# Design review: a helical minibinder for an MftR C-terminal domain

The starting design was a 68-residue minibinder that laid two helices against the MftR C-terminal domain-containing protein of Actinorhabdospora filicis. All structures and binding outcomes described here were computed, not measured.

Target sequence: MRELAIEDLRLLIGQRIGLEFVIPVALERLRDDPLSAGDLYPGDLLTAVLRVLATFWKAQPALACQLREILADVTDRPTEIADAIEAFSTGR

Starting binder: QEGDEEERRLERRIRIIERLLKRIEEILEENEEEEGEDSEVAEMLVPILKPIRKTLQQIRRELERRNQ

The binder's first helix ran Ile16, Ile17, Leu20, Ile24 and Ile27 along a largely hydrophobic strip formed by target Leu4, Leu11, Leu12 and Ile17. Around this strip, binder Arg13 hydrogen-bonded to target Gln15, while Arg23 and Glu30 formed salt bridges with target Asp8 and Arg2, respectively. The second helix set Leu45 on target Leu4, and Met44, Pro47, Ile48, Pro51, Ile52 and Thr55 on the stretch from target Leu12 to Val25. Below, residues belong to the binder unless marked as the target's.

## Arginine 8 to alanine, asparagine 31 to valine, valine 41 to leucine and proline 51 to serine

In this variant, predicted recognition of the target was far poorer than in the starting design. Val31 settled on target Met1, but polar Ser51 gave up the proline's contact with target Gly18. Neither Ala8 nor Leu41 held a steady contact. The binder shifted, separating Met44 from target Val25, and no single mutation could be blamed.

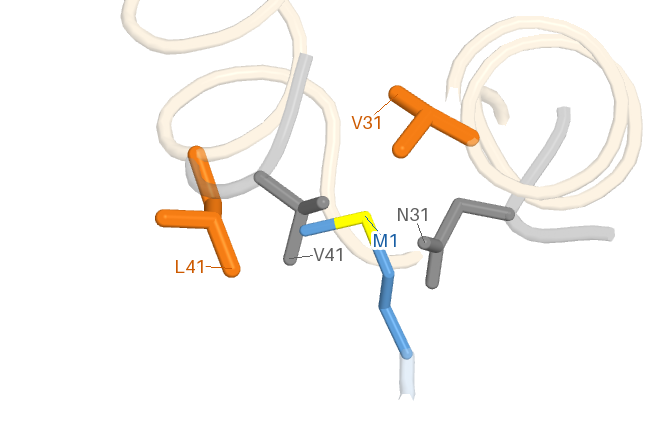
Asparagine 31 to valine and valine 41 to leucine near target Met1, with the old binder overlaid on the new pose (old side chains gray, new orange, target residues blue). Here and below, any dashes link polar atoms that lie close in one sampled model; the text goes by what most predictions agree on, which may be fewer bonds.

## Isoleucine 27 to leucine, proline 47 to alanine, proline 51 to phenylalanine and isoleucine 52 to alanine

The modelled interface was likely better than the starting one. Leu27 added target Glu3 to its contacts with target Arg2 and Leu4. Phe51 covered target Phe21 as well as Gly18, Ala47 stayed on target Phe21, and Ala52 kept target Ile17 while losing Leu12. Wider cover of the aromatic ring may have helped, as may removing two helix-straining prolines. All four mutations were carried forward.

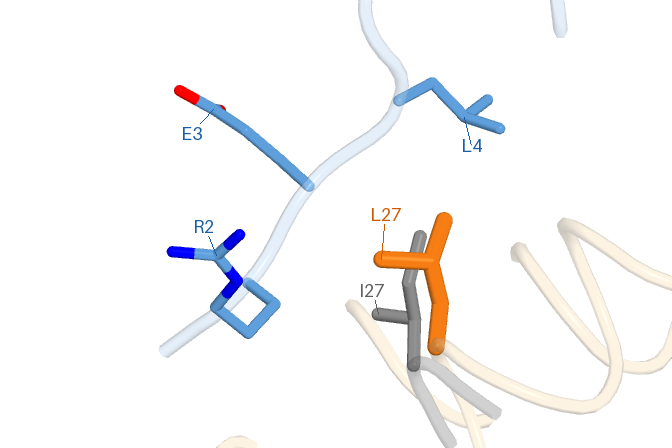
Isoleucine 27 to leucine beside target Arg2, Glu3 and Leu4.

## Glutamate 30 to arginine and leucine 45 to glutamate

Following these mutations, the binder was predicted to bind far more weakly than the best design so far, and no reliable pose emerged. Arg30 would put a positive charge where glutamate had paired with target Arg2, and Glu45 would press a carboxylate against hydrophobic target Leu4. Either could have been costly.

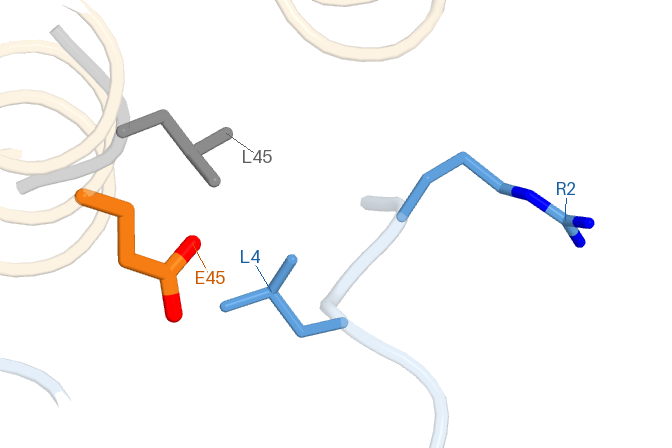
Leucine 45 to glutamate near target Arg2 and Leu4, overlaid on the earlier pose.

## Leucine 20 to methionine, arginine 23 to glutamate, leucine 27 to glutamate and methionine 44 to alanine

Computationally, this binder compared very unfavorably with the best design so far. It docked differently: position 20 moved from target Asp8, Leu11 and Leu12 to Gly18 and Phe21, while position 44 went from target Phe21 and Val25 to Asp8 and Leu12. Reversing the charge at 23 removed the salt bridge to target Asp8, which may have helped dislodge the helix.

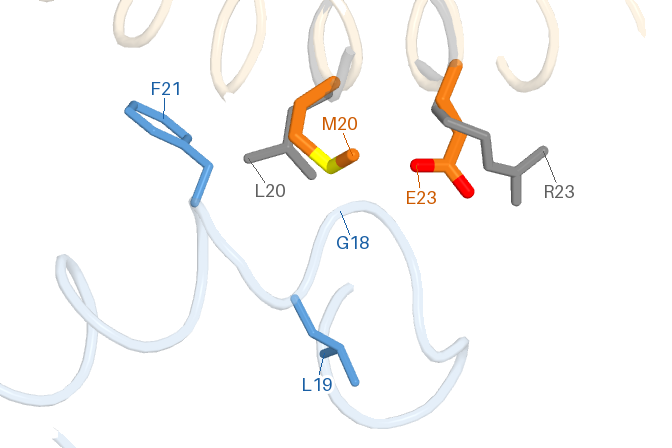
Leucine 20 to methionine and arginine 23 to glutamate near target Gly18, Leu19 and Phe21, with the old binder overlaid on the new pose.

## Isoleucine 16 to tryptophan, isoleucine 17 to tyrosine, glutamate 30 to aspartate and asparagine 31 to aspartate

Predicted recognition was much poorer than in the best design so far, and the model could not place the binder with confidence. The two isoleucines had rested on target Leu11, Gln15 and Ile17, where large rings may not have fitted. The shorter acid at 30 might also have reached target Arg2 less easily.

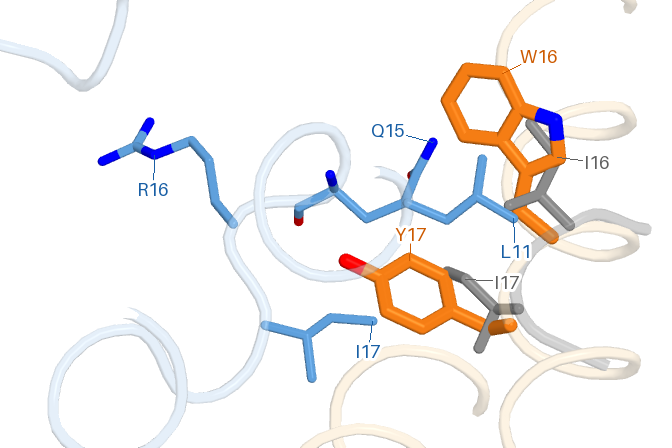
Isoleucine 16 to tryptophan and isoleucine 17 to tyrosine near target Leu11, Gln15 and Ile17, overlaid on the earlier pose.

## Arginine 23 to asparagine, leucine 27 to glutamate, glutamate 34 to isoleucine and leucine 45 to tryptophan

The computed interface was likely worse than that of the best design so far. Trp45 spread from target Leu4 onto Met1, Arg2 and Asp8, and Glu27 formed a salt bridge with target Arg2. However, Asn23 lost the bridge to target Asp8, and Ile34 lost a hydrogen bond to the target Met1 backbone. The shifted pose also pulled Ile16 and Leu20 off target Leu11, so the gains apparently came at the expense of central packing.

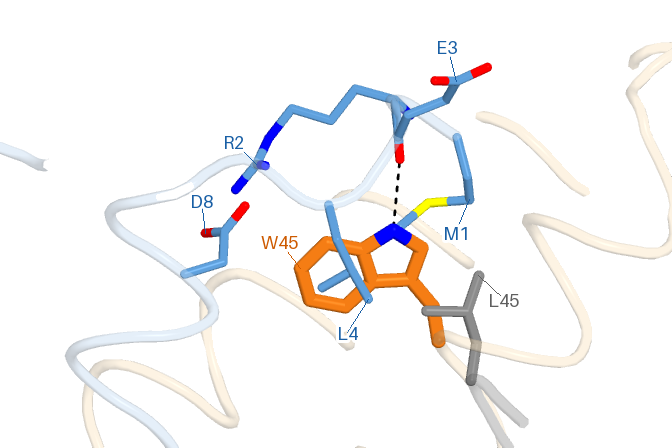
Leucine 45 to tryptophan among target Met1, Arg2, Glu3, Leu4 and Asp8.

## Leucine 45 to methionine and alanine 52 to methionine

With two new methionines, the binder was expected to bind more weakly than the best design so far. Met52 reached target Leu12 as well as Ile17, but Met45 left target Leu4 and only grazed Arg2. Although Ile24 picked up both of those leucines, Ile48 lost target Phe21. Losing leucine's compact fit at 45 was a plausible cause.

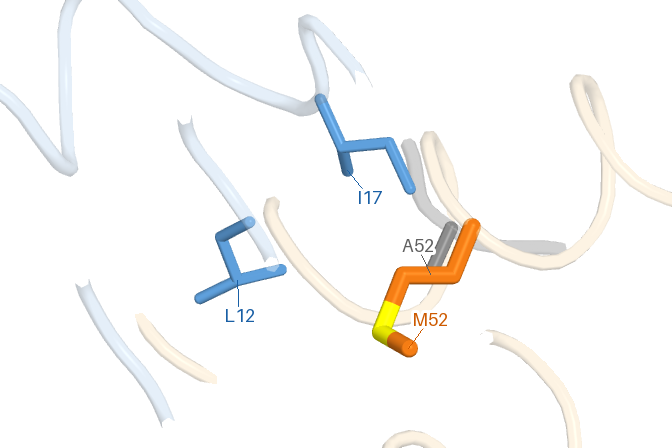
Alanine 52 to methionine beside target Leu12 and Ile17.

## Leucine 20 to methionine, glutamate 30 to methionine, isoleucine 48 to glutamate and threonine 55 to methionine

In the calculations, this binder fared far worse than the best design so far and found no dependable pose. Ile48 had nestled among target Leu12, Phe21 and Val22, a nonpolar site where glutamate would shed water without gaining a charged partner. Met30 also could not form the salt bridge to target Arg2.

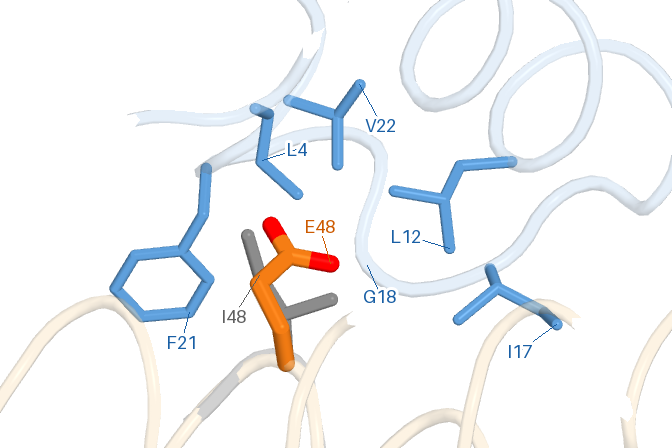
Isoleucine 48 to glutamate near target Leu12, Phe21 and Val22, overlaid on the earlier pose.

## Arginine 13 to leucine, leucine 27 to phenylalanine, glutamate 34 to isoleucine and leucine 45 to phenylalanine

Modelled recognition fell far below that of the best design so far, leaving the pose uncertain. Both leucines had touched target Leu4, and two rings may have crowded it. The other mutations removed side chains that had hydrogen-bonded to target Gln15 and the target Met1 backbone.

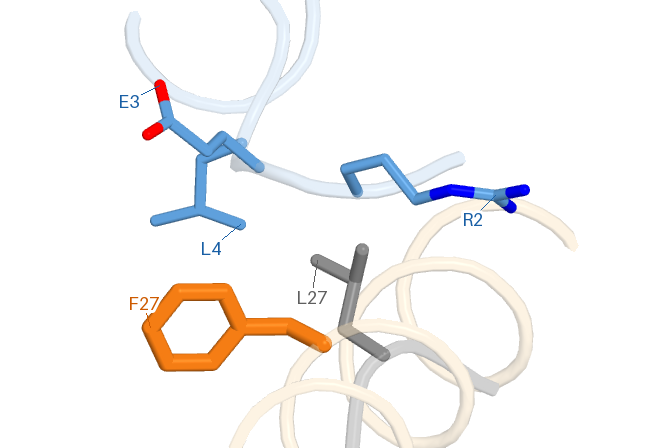
Leucine 27 to phenylalanine near target Arg2, Glu3 and Leu4.

## Leucine 20 to glutamate, glutamate 30 to asparagine, asparagine 31 to histidine and alanine 52 to isoleucine

The predicted interface was likely far worse than that of the best design so far, with no credible pose. Glu20 would bring a negative charge against target Leu11, Leu12 and the like-charged Asp8, while Asn30 removed the charge facing target Arg2. Ile52, already present in the starting design, was a less likely cause.

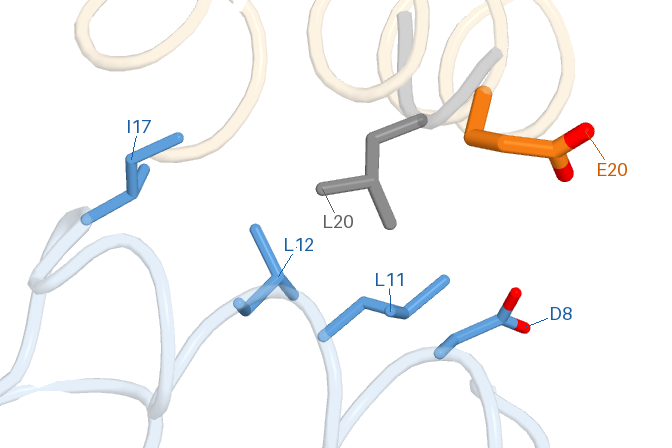
Leucine 20 to glutamate near target Asp8, Leu11 and Leu12, overlaid on the earlier pose.

## Asparagine 31 to valine and phenylalanine 51 to leucine

After these mutations, the binder was predicted to bind more strongly than the best design so far. Leu51 kept target Phe21 but let go of Gly18, Val31 only brushed target Arg2, and Ile24 gained target Leu12. The helices may have seated better, though these small contact changes did not clearly explain the gain. Both mutations were carried forward.

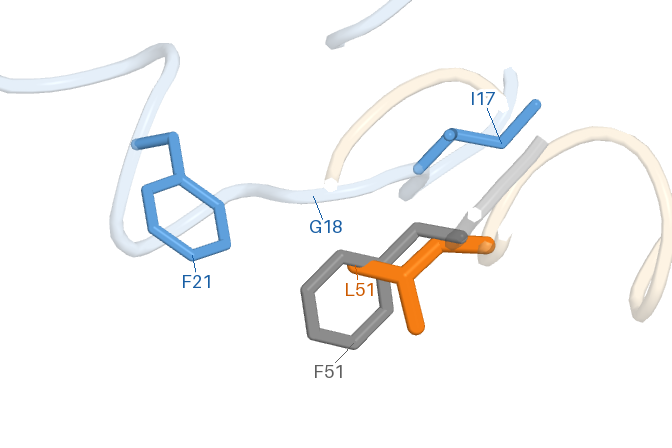
Phenylalanine 51 to leucine beside target Ile17, Gly18 and Phe21.

## Isoleucine 24 to leucine and leucine 51 to phenylalanine

Computationally, this variant compared unfavorably with the best design so far. Phe51 regained target Gly18, but Leu24 merely skimmed target Leu4 and Leu12, whereas isoleucine had rested firmly on the latter. Side-chain branching may have mattered at 24, since the two residues are the same size.

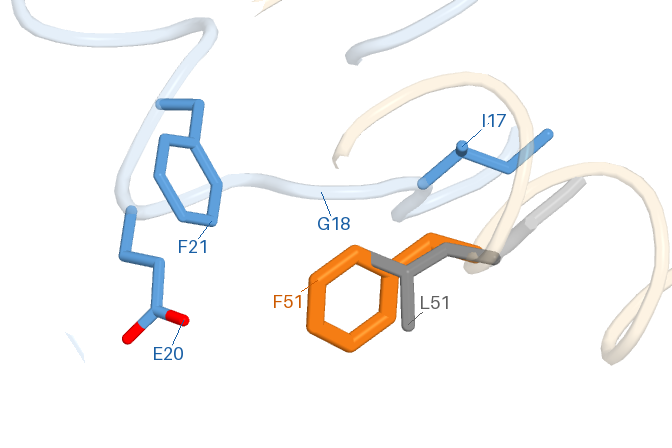
Leucine 51 to phenylalanine beside target Gly18 and Phe21.

## Arginine 19 to tyrosine and leucine 51 to phenylalanine

Predicted recognition was about equal to that of the best design so far. Tyr19 reached target Leu11, where arginine had made no lasting contact, and Phe51 again covered target Gly18 and Phe21. This pointed to Leu24 as the previous variant's problem, unless Tyr19 offset a cost of Phe51. Neither mutation was kept.

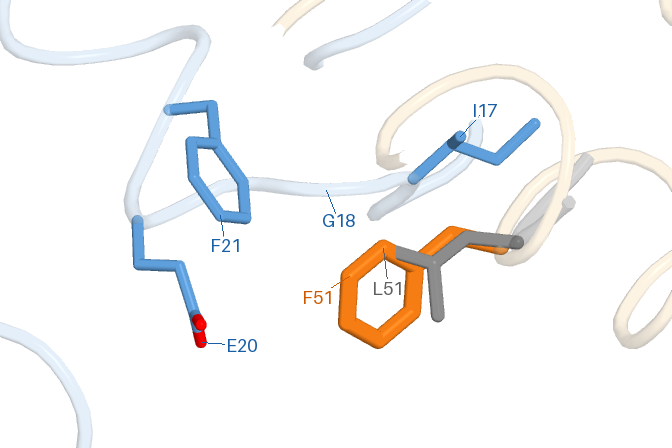
Leucine 51 to phenylalanine with target Ile17, Gly18, Glu20 and Phe21.

## Isoleucine 16 to asparagine, isoleucine 17 to valine, methionine 44 to serine and alanine 47 to valine

The modelled interface was likely far worse than that of the best design so far. Asn16 scarcely reached target Leu11, and Val17 kept target Gln15 but lost target Ile17. Val47 stayed on target Phe21, while Ser44 nearly left it and Leu51 lost it. Smaller or more polar side chains probably thinned the hydrophobic contact on both helices.

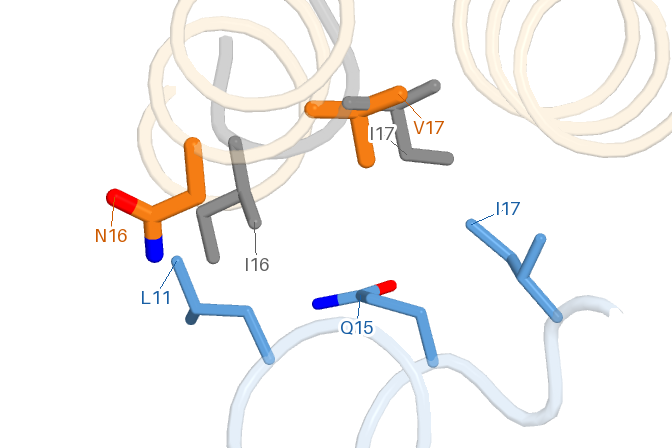
Isoleucine 16 to asparagine and isoleucine 17 to valine beside target Leu11, Gln15 and Ile17.

## Glutamate 35 to glycine and alanine 47 to arginine

With these mutations, expected binding was weaker than for the best design so far. Arg47 still lay on target Phe21, but Gly35 lost the glutamate's contact with target Met1, and Ile24 slipped off target Leu12. Glycine may have loosened the first helix, or arginine may have suited the aromatic patch poorly.

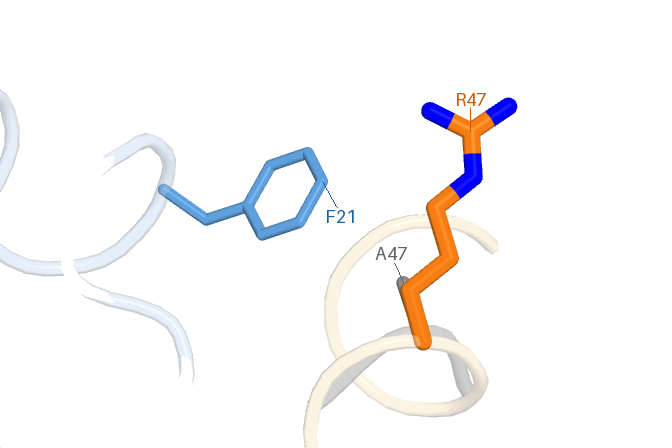
Alanine 47 to arginine beside target Phe21.

## Leucine 45 to histidine and asparagine 67 to lysine

In the calculations, this binder compared very poorly with the best design so far and had no trustworthy pose. Asn67 had made no steady target contact, so suspicion fell on His45, a polar ring replacing the leucine on target Leu4.

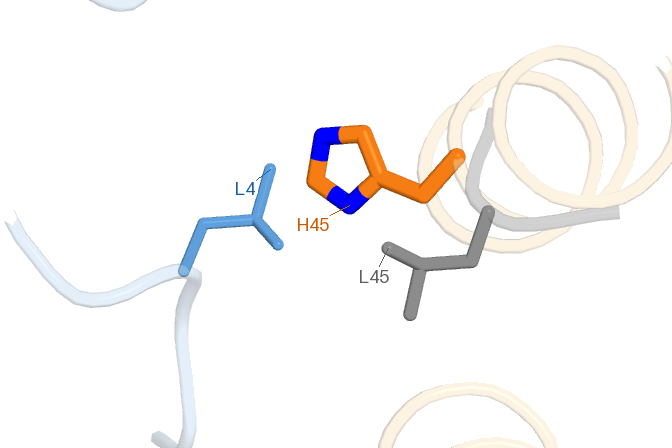
Leucine 45 to histidine near target Leu4, overlaid on the earlier pose.

## Leucine 28 to isoleucine and valine 41 to leucine

Computed recognition roughly matched that of the best design so far. Position 28 stayed clear of the target, and Leu41 only grazed target Arg2. These conservative mutations at the margin appeared to be tolerated, but were not kept.

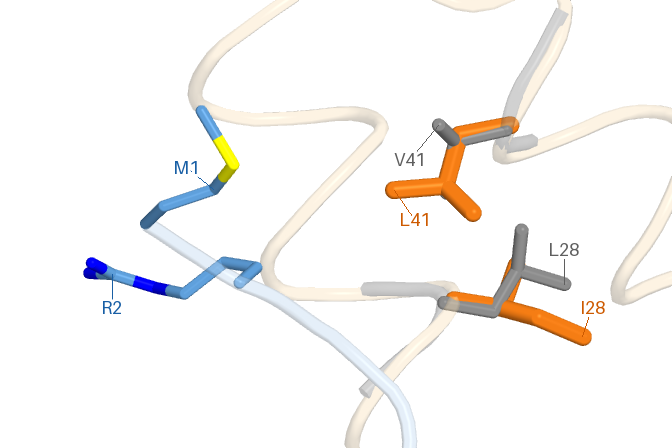
Valine 41 to leucine and leucine 28 to isoleucine near target Met1 and Arg2.

## Isoleucine 16 to tyrosine, leucine 20 to arginine, arginine 23 to asparagine and isoleucine 48 to tyrosine

The predicted interface was likely much worse than that of the best design so far. In a different pose, Arg20 took over the salt bridge to target Asp8 but abandoned target Leu11 and Leu12. Tyr48 hydrogen-bonded to target Asp8 and left target Phe21 and Val22, while Tyr16 moved to target Asp39. The new polar bonds apparently could not replace the original hydrophobic fit.

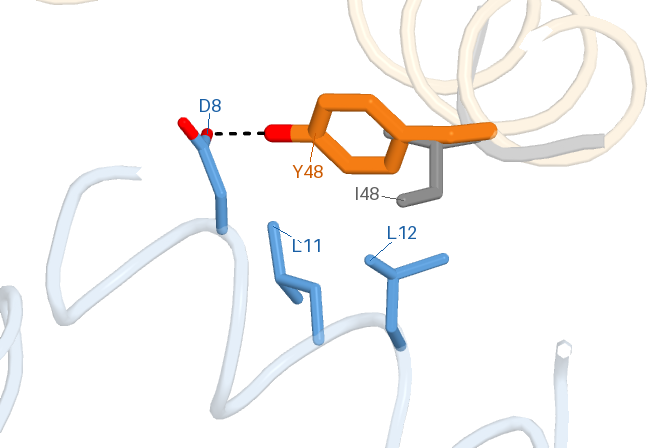
Isoleucine 48 to tyrosine beside target Asp8, Leu11 and Leu12, with the old binder overlaid on the new pose.

## Isoleucine 16 to arginine, arginine 23 to glutamine, isoleucine 24 to methionine and glutamate 30 to aspartate

Following these mutations, predicted binding was far weaker than for the best design so far. Arg16 lost target Leu11 and sat close to the like-charged Arg13, and Gln23 reduced the salt bridge with target Asp8 to a hydrogen bond. Met24 touched target Leu4 and Leu12, and Asp30 still paired with target Arg2, making positions 16 and 23 the likelier causes.

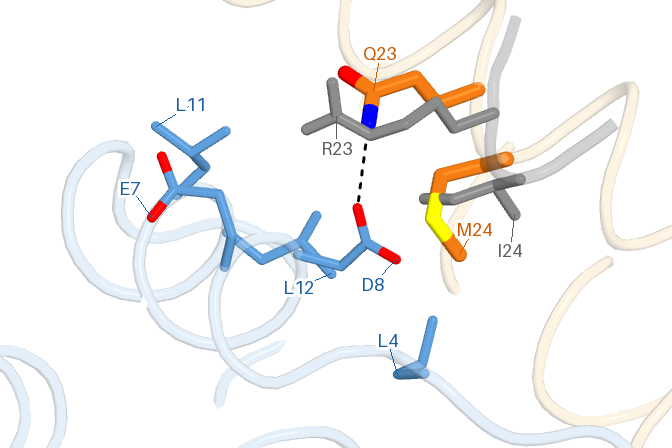
Isoleucine 24 to methionine and arginine 23 to glutamine near target Leu4, Asp8 and Leu12.

## The final design and what the target favors

The best design overall came from asparagine 31 to valine and phenylalanine 51 to leucine. It differed from the start at Leu27, Val31, Ala47, Leu51 and Ala52, and was predicted to bind far better, with a confidently modelled interface.

Final binder: QEGDEEERRLERRIRIIERLLKRIEELLEEVEEEEGEDSEVAEMLVAILKLARKTLQQIRRELERRNQ

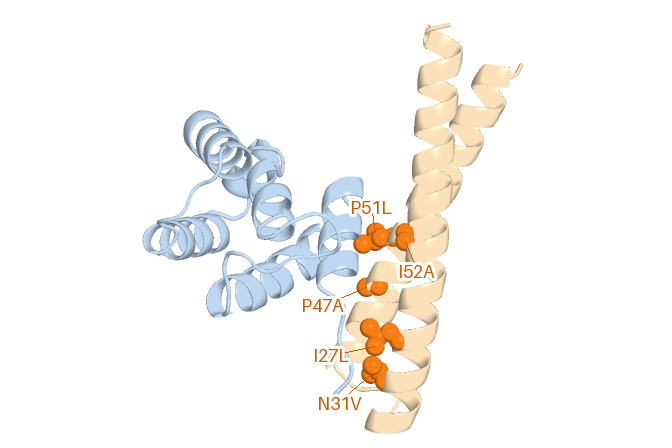
The final complex, with the target pale blue, the binder pale orange and side chains that differ from the start as orange spheres.

Because mutations always came in groups, each positional preference remained an inference. The predictions favored a mostly aliphatic core: Ile16 on target Leu11, Ile17 and Ala52 on target Ile17, Leu20 and Ile24 on target Leu12, and Leu27 and Leu45 on target Leu4. They also favored Ile48 among target Leu12, Phe21 and Val22, with Met44, Ala47 and leucine or possibly phenylalanine at 51 around target Phe21.

At the rim, the predictions favored keeping Arg23 against target Asp8, Glu30 against target Arg2 and Arg13 against target Gln15. They argued against charged, polar or bulky aromatic replacements at 16, 20, 27, 45 and 48, and against adding peripheral contacts at the expense of the central hydrophobic fit.